Q: The target is a WXG100 family type VII secretion target from unclassified Lachnospiraceae.

Its sequence: MSQFNVTTGTLRNKLQELQKDCKQLENKKQELEREEKALSAKWDGKAKAAFDANFQKDIQKIQQFITGIHEYEKALEKIIAAYEQAEAHNIATAAH

The starting minibinder: EEEEEEEEEEDEDERIKKSARKLLKLFKKVAKKNKKASAVEKDGDDDDPEEDLIEVIDILRFIIKLLEELLEEIKAAIAKLQ

This is the structural model for those sequences.
Amino acid sequence: MSQFNVTTGTLRNKLQELQKDCKQLENKKQELEREEKALSAKWDGKAKAAFDANFQKDIQKIQQFITGIHEYEKALEKIIAAYEQAEAHNIATAAH
Amino acid sequence: EEEEEEEEEEDEDERIKKSARKLLKLFKKVAKKNKKASAVEKDGDDDDPEEDLIEVIDILRFIIKLLEELLEEIKAAIAKLQ
């Protein structure tokens, strides 16, 4: 159990959790942008433009984080695939 | 009398500014957590990719909760603008 499917399966399960959570973050970011736009449409104050600019800068930082997560996901997929192929080779060798 | 009118005008604009400052403080927490996740990944010790992945997931879920709080603050600000 500790050799092949448990270790690689655990990493793959965690990667799937990351992908699911990242998609949830993307959805929350999009919802937040919609609500801020609604606030901005109702706001008459002169500070509105400054708030919108600061909000957009902070949203861009979250987008950059999401982009980094996707690159991390791709790197982990390659690592996990390499582990799975090495494990399949070891199983085939042991089975003779 | 004039002081009370002045206070009411500042009160409306102040509530929006207070909410905006609160939102920006929450974003600073997100940026700090994001920087910590990058530092963990750069450690490059190659000893436990699963543990690194767990930490990244924890930070991601923390950010999601912060965004949910930001959403509630914006909705509350919208309701007060009636």

A: Every structure and every effect on binding here is a computational prediction, not a measurement.

Q: Compared with the starting design, does the binder with Leu60→His and Ile64→Gly have improved binding?

A: No, predicted binding declines sharply. Both positions lie on the binder's second helix, where Leu60 rests against target Asp21, Cys22 and Leu25, and Ile64 against target Asp21 and Leu25. The edited binder cannot be placed reliably, but a polar ring and a helix-loosening glycine plausibly spoil this nonpolar packing. The start remains the working design.

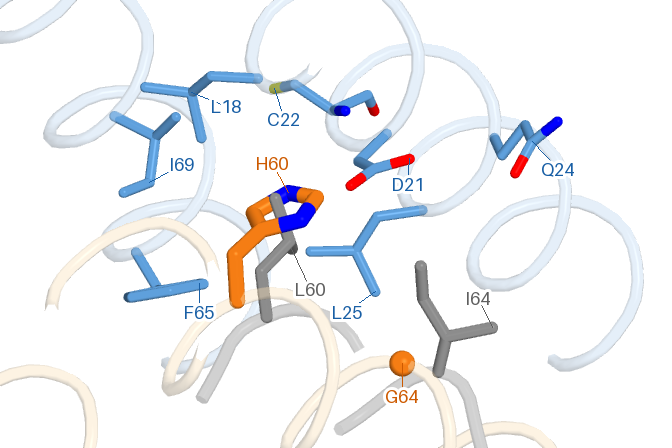
Leu60→His and Ile64→Gly, with old side chains gray, new ones orange and target residues, including Asp21, Cys22 and Leu25, blue. Here and below, any dashes link polar atoms that lie close in one sampled model; some don't hold up in repeat predictions, and the text doesn't count them.

Q: Do Leu60→Phe and Leu67→Phe weaken the interaction?

A: Yes, the modelled interaction is much weaker, so neither is kept. Binder Leu67 sits two turns beyond Leu60, touching target Leu25, Lys28 and Ile62. No trustworthy pose emerges for the new design. Both edits preserve hydrophobicity, so the size or shape of at least one ring may be the trouble.

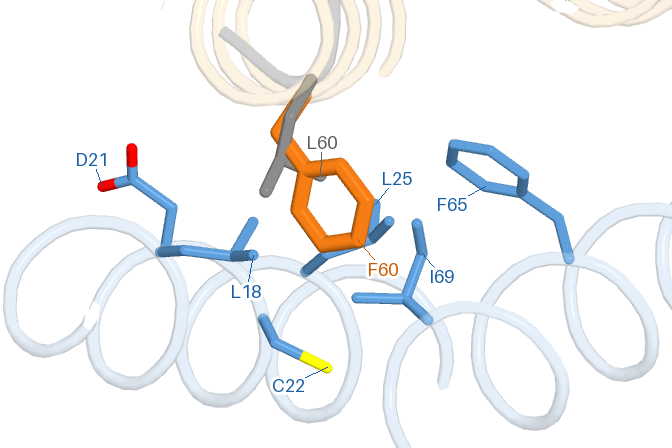
Leu60→Phe among target Asp21, Cys22, Leu25 and Phe65.

Q: Is it true that Arg61→Lys would leave binding unaffected?

A: Yes, predicted binding is essentially unaffected. On the second helix, Arg61 forms salt bridges with target Glu17 and Asp21. Lysine keeps the first and still leans on Asp21, while binder Glu68 loses its bridge to target Lys28. Either positive side chain seems to suit this acidic patch. Arg61 stays.

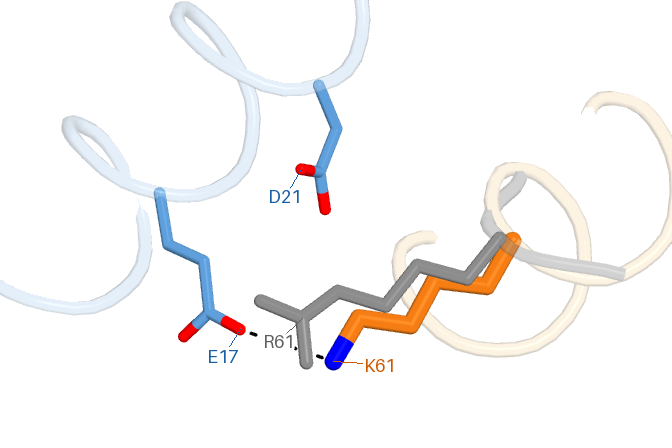
Arg61→Lys facing target Glu17 and Asp21.

Q: Would you keep or drop the design with Glu41→Arg, Leu53→His and Ile54→Phe?

A: Drop it; computed binding suffers. Glu41, on the binder's first helix, has no stable partner. On the second, Leu53 meets target Lys14, Leu18 and Leu76, and Ile54 also meets that lysine. The new contacts are uncertain, but putting a polar histidine against those leucines is one possible cost.

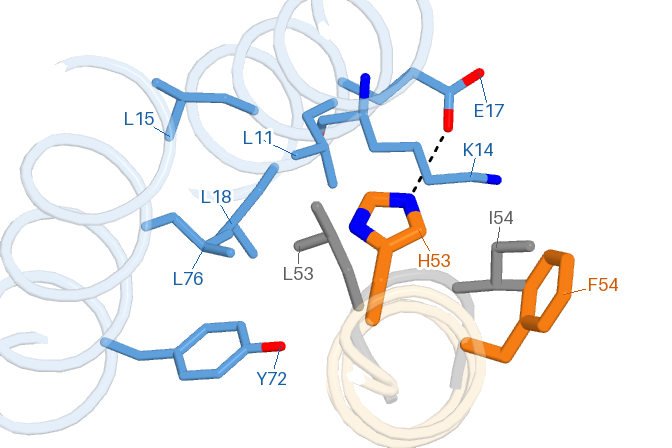
Leu53→His and Ile54→Phe near target Lys14, Leu18 and Leu76.

Q: Do Leu53→Asn, Val56→Ile and Leu67→Phe help or hurt?

A: They hurt predicted binding and are set aside. Binder Val56 touches target Tyr72, a turn from Leu53, while Leu67 lies farther along by target Leu25. Asparagine may cover target Leu18 and Leu76 poorly, though with three edits and no dependable pose, the cause stays open.

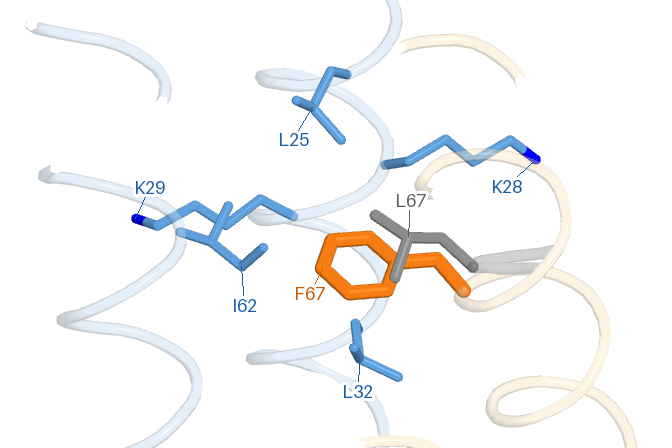
Leu67→Phe near target Leu25, Lys28 and Ile62.

Q: So if I introduce Leu53→Phe and Leu71→Phe, does binding go down?

A: Yes, it is predicted to drop steeply, so both leucines stay. Leu71, on the second helix, lies against target Glu31, Leu32 and Glu35. A rigid ring might crowd that site or the one at target Leu18 and Leu76, but the new complex is too uncertain to show either.

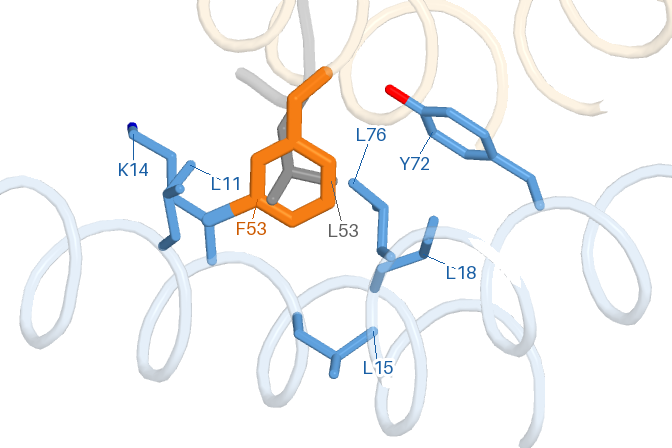
Leu53→Phe beside target Lys14, Leu18, Tyr72 and Leu76.

Q: Against the working design, do Arg61→Glu, Leu71→Phe and Leu81→Glu improve binding?

A: No, modelled binding falls a long way, and the design is discarded. Leu81, near the binder's end, ordinarily covers target Leu39, Lys42 and Trp43. Without a reliable pose, the reasons are inferred: Glu81 would bring charge to a largely nonpolar patch, and Glu61 could repel target Glu17 and Asp21, which arginine attracts.

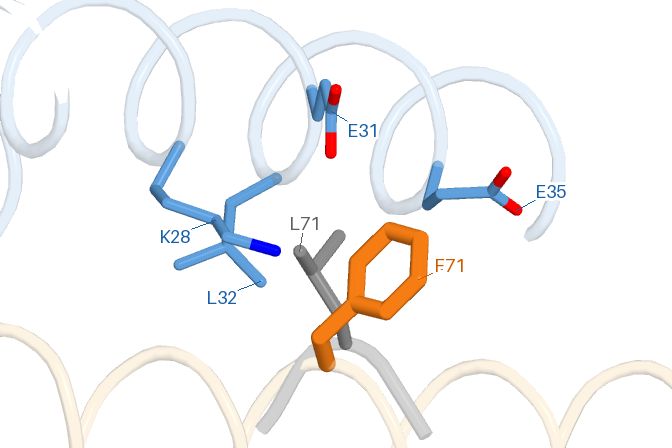
Leu71→Phe beside target Glu31, Leu32 and Glu35.

Q: Do Leu71→Ile, Ala77→Phe and Ile78→Leu weaken the interaction?

A: No, the predicted interaction tightens, and this becomes the working design. All three lie late in the second helix. Ala77 reaches only target Leu39, whereas Phe77 also reaches Trp43. Ile71 keeps target Glu31 and Leu32 but leaves Glu35, and Leu78 keeps target Ala38 and Leu39 but leaves Glu35 and Lys42. Binder Leu60 also gains target Phe65. The added aromatic packing is an appealing explanation, though no edit is isolated.

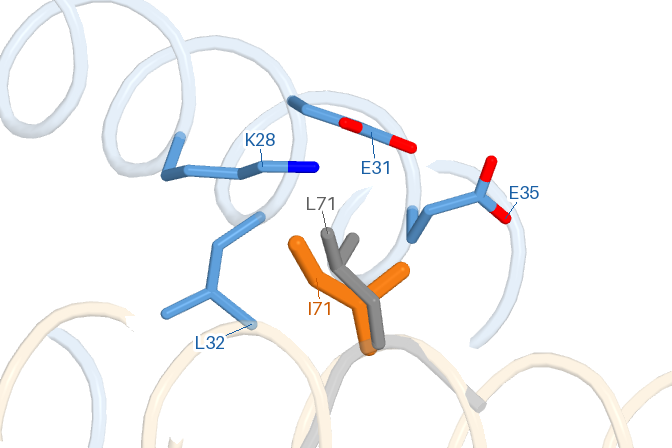
Leu71→Ile with target Glu31, Leu32 and Glu35.

Q: Is it true that Asp46→Ile, Val56→Ala and Leu70→Asn would leave binding unaffected?

A: Yes, computed binding is about level, although the binder sits differently. Loop position 46 has no lasting contact either way. Ala56 gives up target Tyr72, and Asn70, on the second helix, gives up target Leu32. Those contacts may be dispensable, or the new pose may compensate. The working design is unchanged.

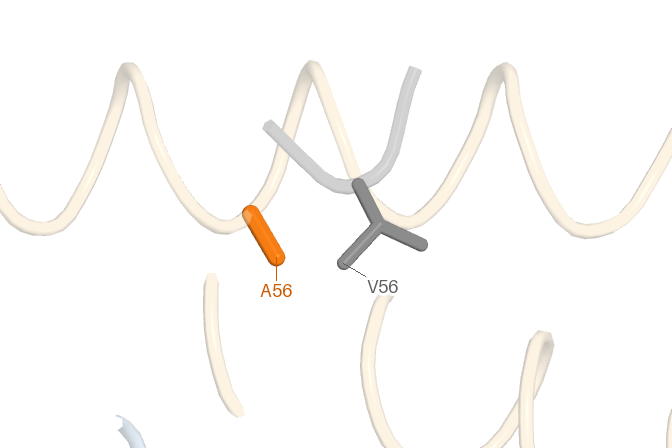
Val56→Ala, with the old binder laid onto the new pose and no target residue close enough to draw.

Q: Would you keep or drop Leu67→Phe, Ile74→Gln and Lys75→Tyr?

A: Either way; predicted binding doesn't shift, so the working design stands. In an altered pose, Phe67 trades target Lys28 for Lys61 and Phe65. Farther along the helix, Gln74 leaves target Glu35 and Leu39 for Leu32 and a hydrogen bond to Asp58. Tyr75 loses lysine's salt bridge to target Glu31, but packs there and hydrogen-bonds to the backbone of target Leu32. Gains and losses apparently cancel.

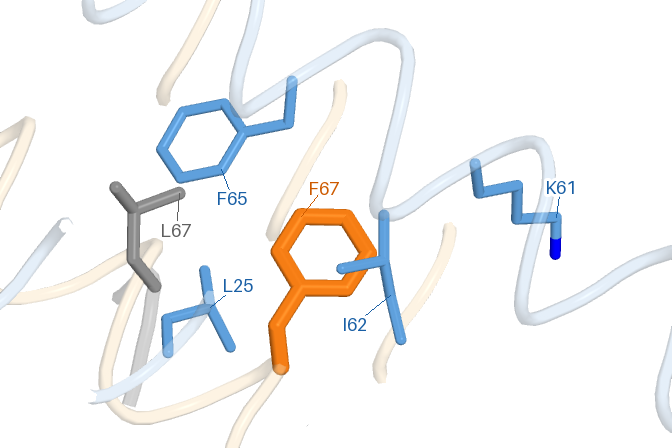
Leu67→Phe with target Leu25, Lys61, Ile62 and Phe65, the old binder laid onto the new pose.

Q: Do Glu41→Ile and Leu78→Thr help or hurt?

A: They help predicted binding, and both join the working design. Where Glu41 has no steady contact, Ile41 settles on target Tyr72. Thr78 keeps target Leu39 and swaps Ala38 for Lys42. Binder Phe27 and Ala37 gain target Phe55 and Phe65 respectively, while Leu60 loses target Cys22 and Phe65. The first helix seems to engage the target's aromatics more fully, but either edit could be responsible.

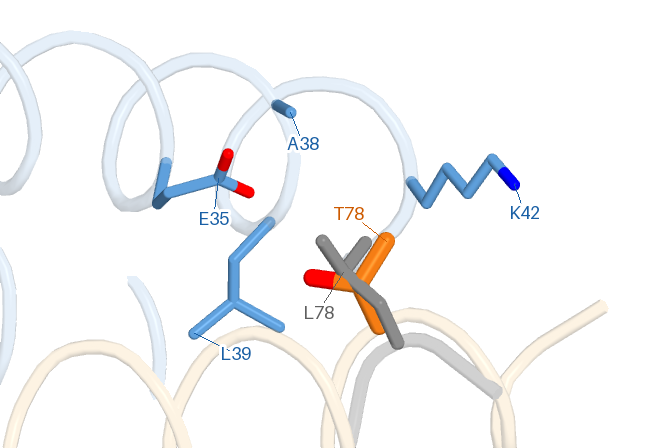
Leu78→Thr near target Ala38, Leu39 and Lys42.

Q: So if I introduce Val30→Thr and Leu60→Arg, does binding go down?

A: Yes, modelled binding drops heavily, and neither is kept. Position 30, on the first helix, moves from target Ile62 to Phe65. Arg60 leaves target Asp21 and Leu25 for Leu18, Ile69 and Tyr72, and binder Ile74 loses target Glu36. Burying a charge among nonpolar side chains is probably costly, though the more polar threonine may contribute.

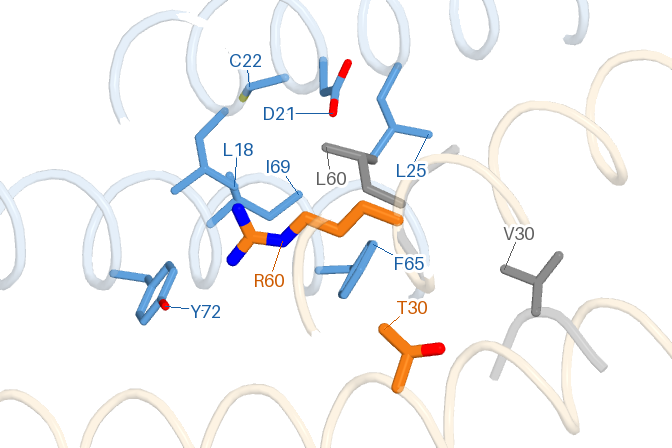
Leu60→Arg and Val30→Thr among target Leu18, Phe65, Ile69 and Tyr72.

Q: Compared with the working design, do Ser38→Arg, Ile57→Val and Arg61→Lys improve binding?

A: No, predicted binding is on a par, so nothing carries forward. Ser38, on the first helix, only grazes target Phe65, and arginine merely brushes that residue and Gln64. On the second helix, Val57 retains target Lys14 and Leu18 and adds Glu17, while Lys61 preserves both salt bridges. The main contacts survive, which likely explains the tie.

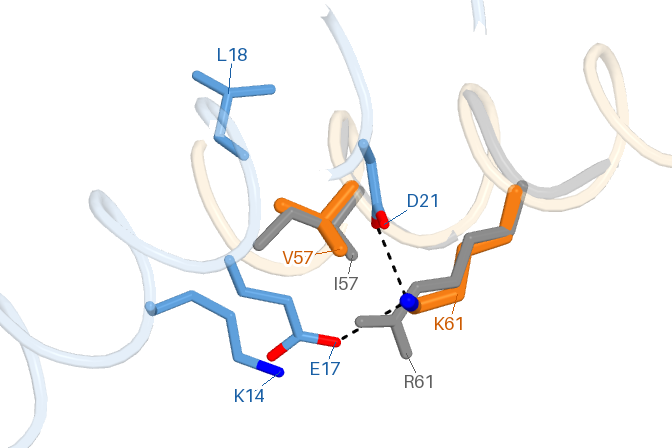
Ile57→Val and Arg61→Lys opposite target Lys14, Glu17, Leu18 and Asp21.

Q: Do Leu67→Tyr, Glu68→Arg and Leu81→Thr weaken the interaction?

A: Yes, they greatly weaken the computed interaction and are dropped. The pose shifts, and Tyr67 exchanges target Lys28 for Leu25 and Phe65. Arg68 forfeits the salt bridge to target Lys28, hydrogen-bonding to Gln24 instead. Thr81 touches target Leu39 in place of Lys42 and Trp43. Despite gains early in the second helix, the first loses contacts with target Leu32, Phe55 and Phe65. Charge reversal and lost packing could both matter.

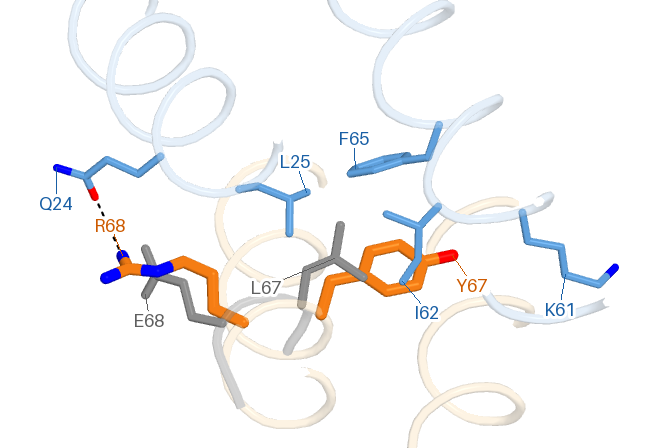
Leu67→Tyr and Glu68→Arg near target Gln24, Leu25 and Phe65, the old binder laid onto the new pose.

Q: Is it true that Asn34→Ile would leave binding unaffected?

A: No, predicted binding rises greatly, and Ile34 enters the working design. On the first helix, Asn34 touches target Phe65; isoleucine touches both Phe65 and Ile62. Binder Glu50 loses target Leu11, evidently at little cost. This lone edit earns the credit, probably because a branched hydrocarbon suits that greasy patch better than an amide needing hydrogen-bond partners.

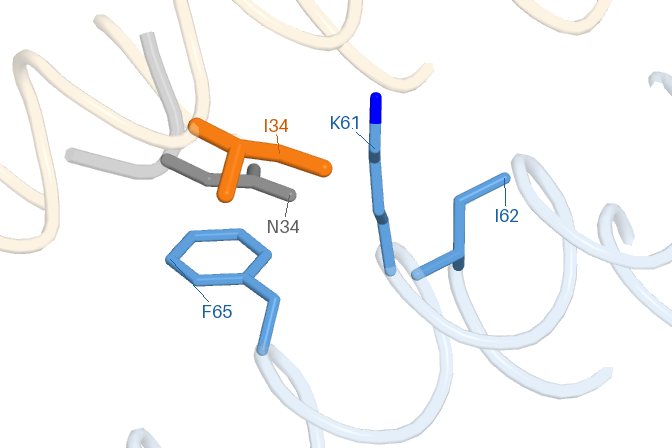
Asn34→Ile beside target Lys61, Ile62 and Phe65.

Q: Would you keep or drop Leu24→Phe?

A: Either way; expected binding doesn't move, so Leu24 stays. Neither side chain at this first-helix position holds a contact with the target, although binder Leu67 picks up target Leu25. Extra hydrophobic bulk seems to offer little without a partner.

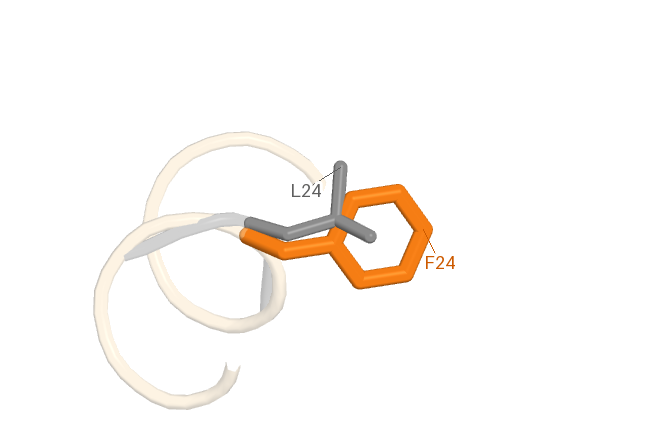
Leu24→Phe, with no target residue near enough to draw.

Q: Do Leu67→Val and Ile71→Glu help or hurt?

A: Neither, by prediction, and the working design stays. Val67 keeps target Lys28 and trades Ile62 for Leu32. Glu71 gives up packing on target Glu31 and Leu32 and rests on Glu35, close to both negative charges. Binder Ile63 and Ile74 gain target Leu25 and Leu32 respectively, perhaps offsetting the repulsion.

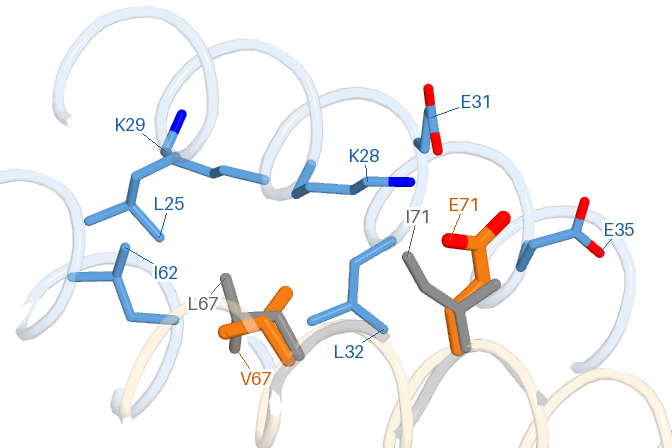
Leu67→Val and Ile71→Glu near target Lys28, Glu31, Leu32 and Glu35.

Q: So if I introduce Phe27→Val and Leu53→Phe, does binding go down?

A: Yes, modelled binding drops, so both are rejected. Val27 keeps target Phe55 and Asp58 but swaps Leu32 for Ile59. Phe53 retains target Lys14, Leu18 and Leu76, yet loses Leu15 and Tyr72, including a backbone hydrogen bond to the tyrosine. That fits a preference for leucine at 53, though shrinking residue 27 may also cost something.

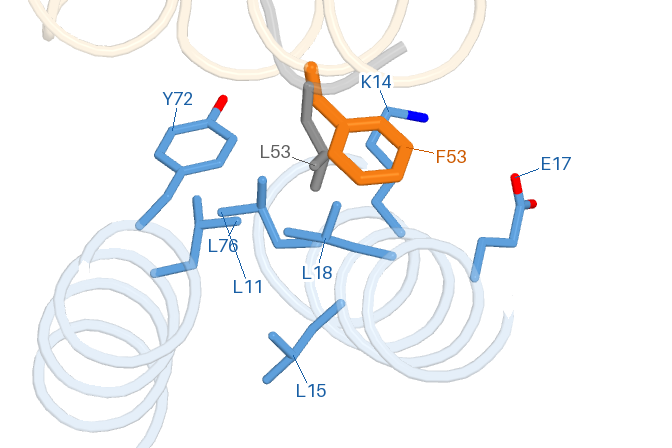
Leu53→Phe among target Leu15, Leu18, Tyr72 and Leu76.

Q: Compared with the working design, does Ile57→Val alone improve binding?

A: No, predicted binding is on a par, and Ile57 stays. Valine touches target Lys14 and Leu18 just as isoleucine does, and binder Glu50 regains target Leu11. Isoleucine's extra carbon appears unnecessary here.

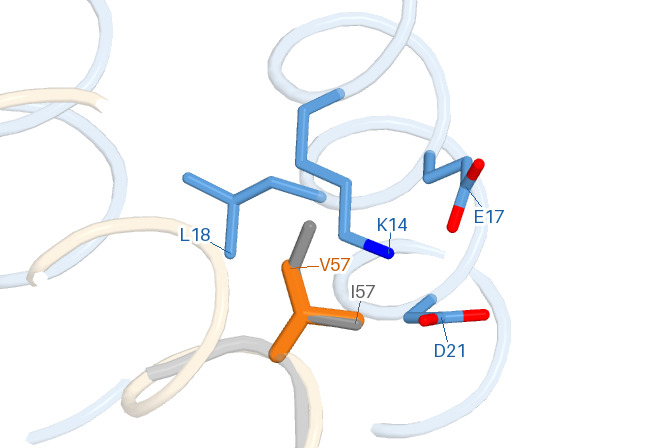
Ile57→Val beside target Lys14 and Leu18.

Q: Which design comes out best overall?

A: The working design, carrying Asn34→Ile, Glu41→Ile, Leu71→Ile, Ala77→Phe and Ile78→Thr. It is predicted to bind far better than the start, with a confidently modelled interface.

Its sequence: EEEEEEEEEEDEDERIKKSARKLLKLFKKVAKKIKKASAVIKDGDDDDPEEDLIEVIDILRFIIKLLEELIEEIKAFTAKLQ

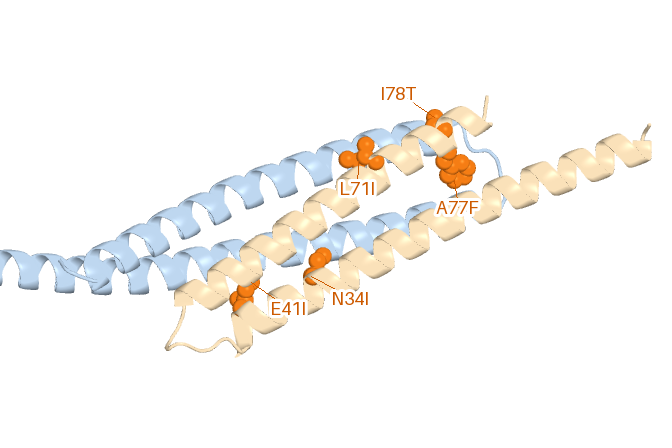
The whole final complex, target pale blue and binder pale orange, with side chains that differ from the start as orange spheres.

Q: What does this target want from a binder?

A: The predictions favor nonpolar packing from both binder helices. On the first, the clearest case is Ile34 against target Ile62 and Phe65, flanked by Phe27 on target Phe55 and Ile41 on target Tyr72. On the second, they favor Leu53 by target Leu18 and Leu76, Leu60 and Ile64 by target Leu25, and Phe77 and Leu81 by target Trp43. Charges complement this strip: arginine or lysine at 61 for target Glu17 and Asp21, and glutamate at 68 for target Lys28. Binder positions 57, 67 and 71 tolerate some variety.

The predictions disfavor polar or aromatic replacements at binder 53 and 60, and designs with glycine at 64, phenylalanine at 71, polar residues at 81 or reversed charges at 61 or 68. Those warnings all come from combined edits, so each is less certain than the predicted benefit of isoleucine at 34.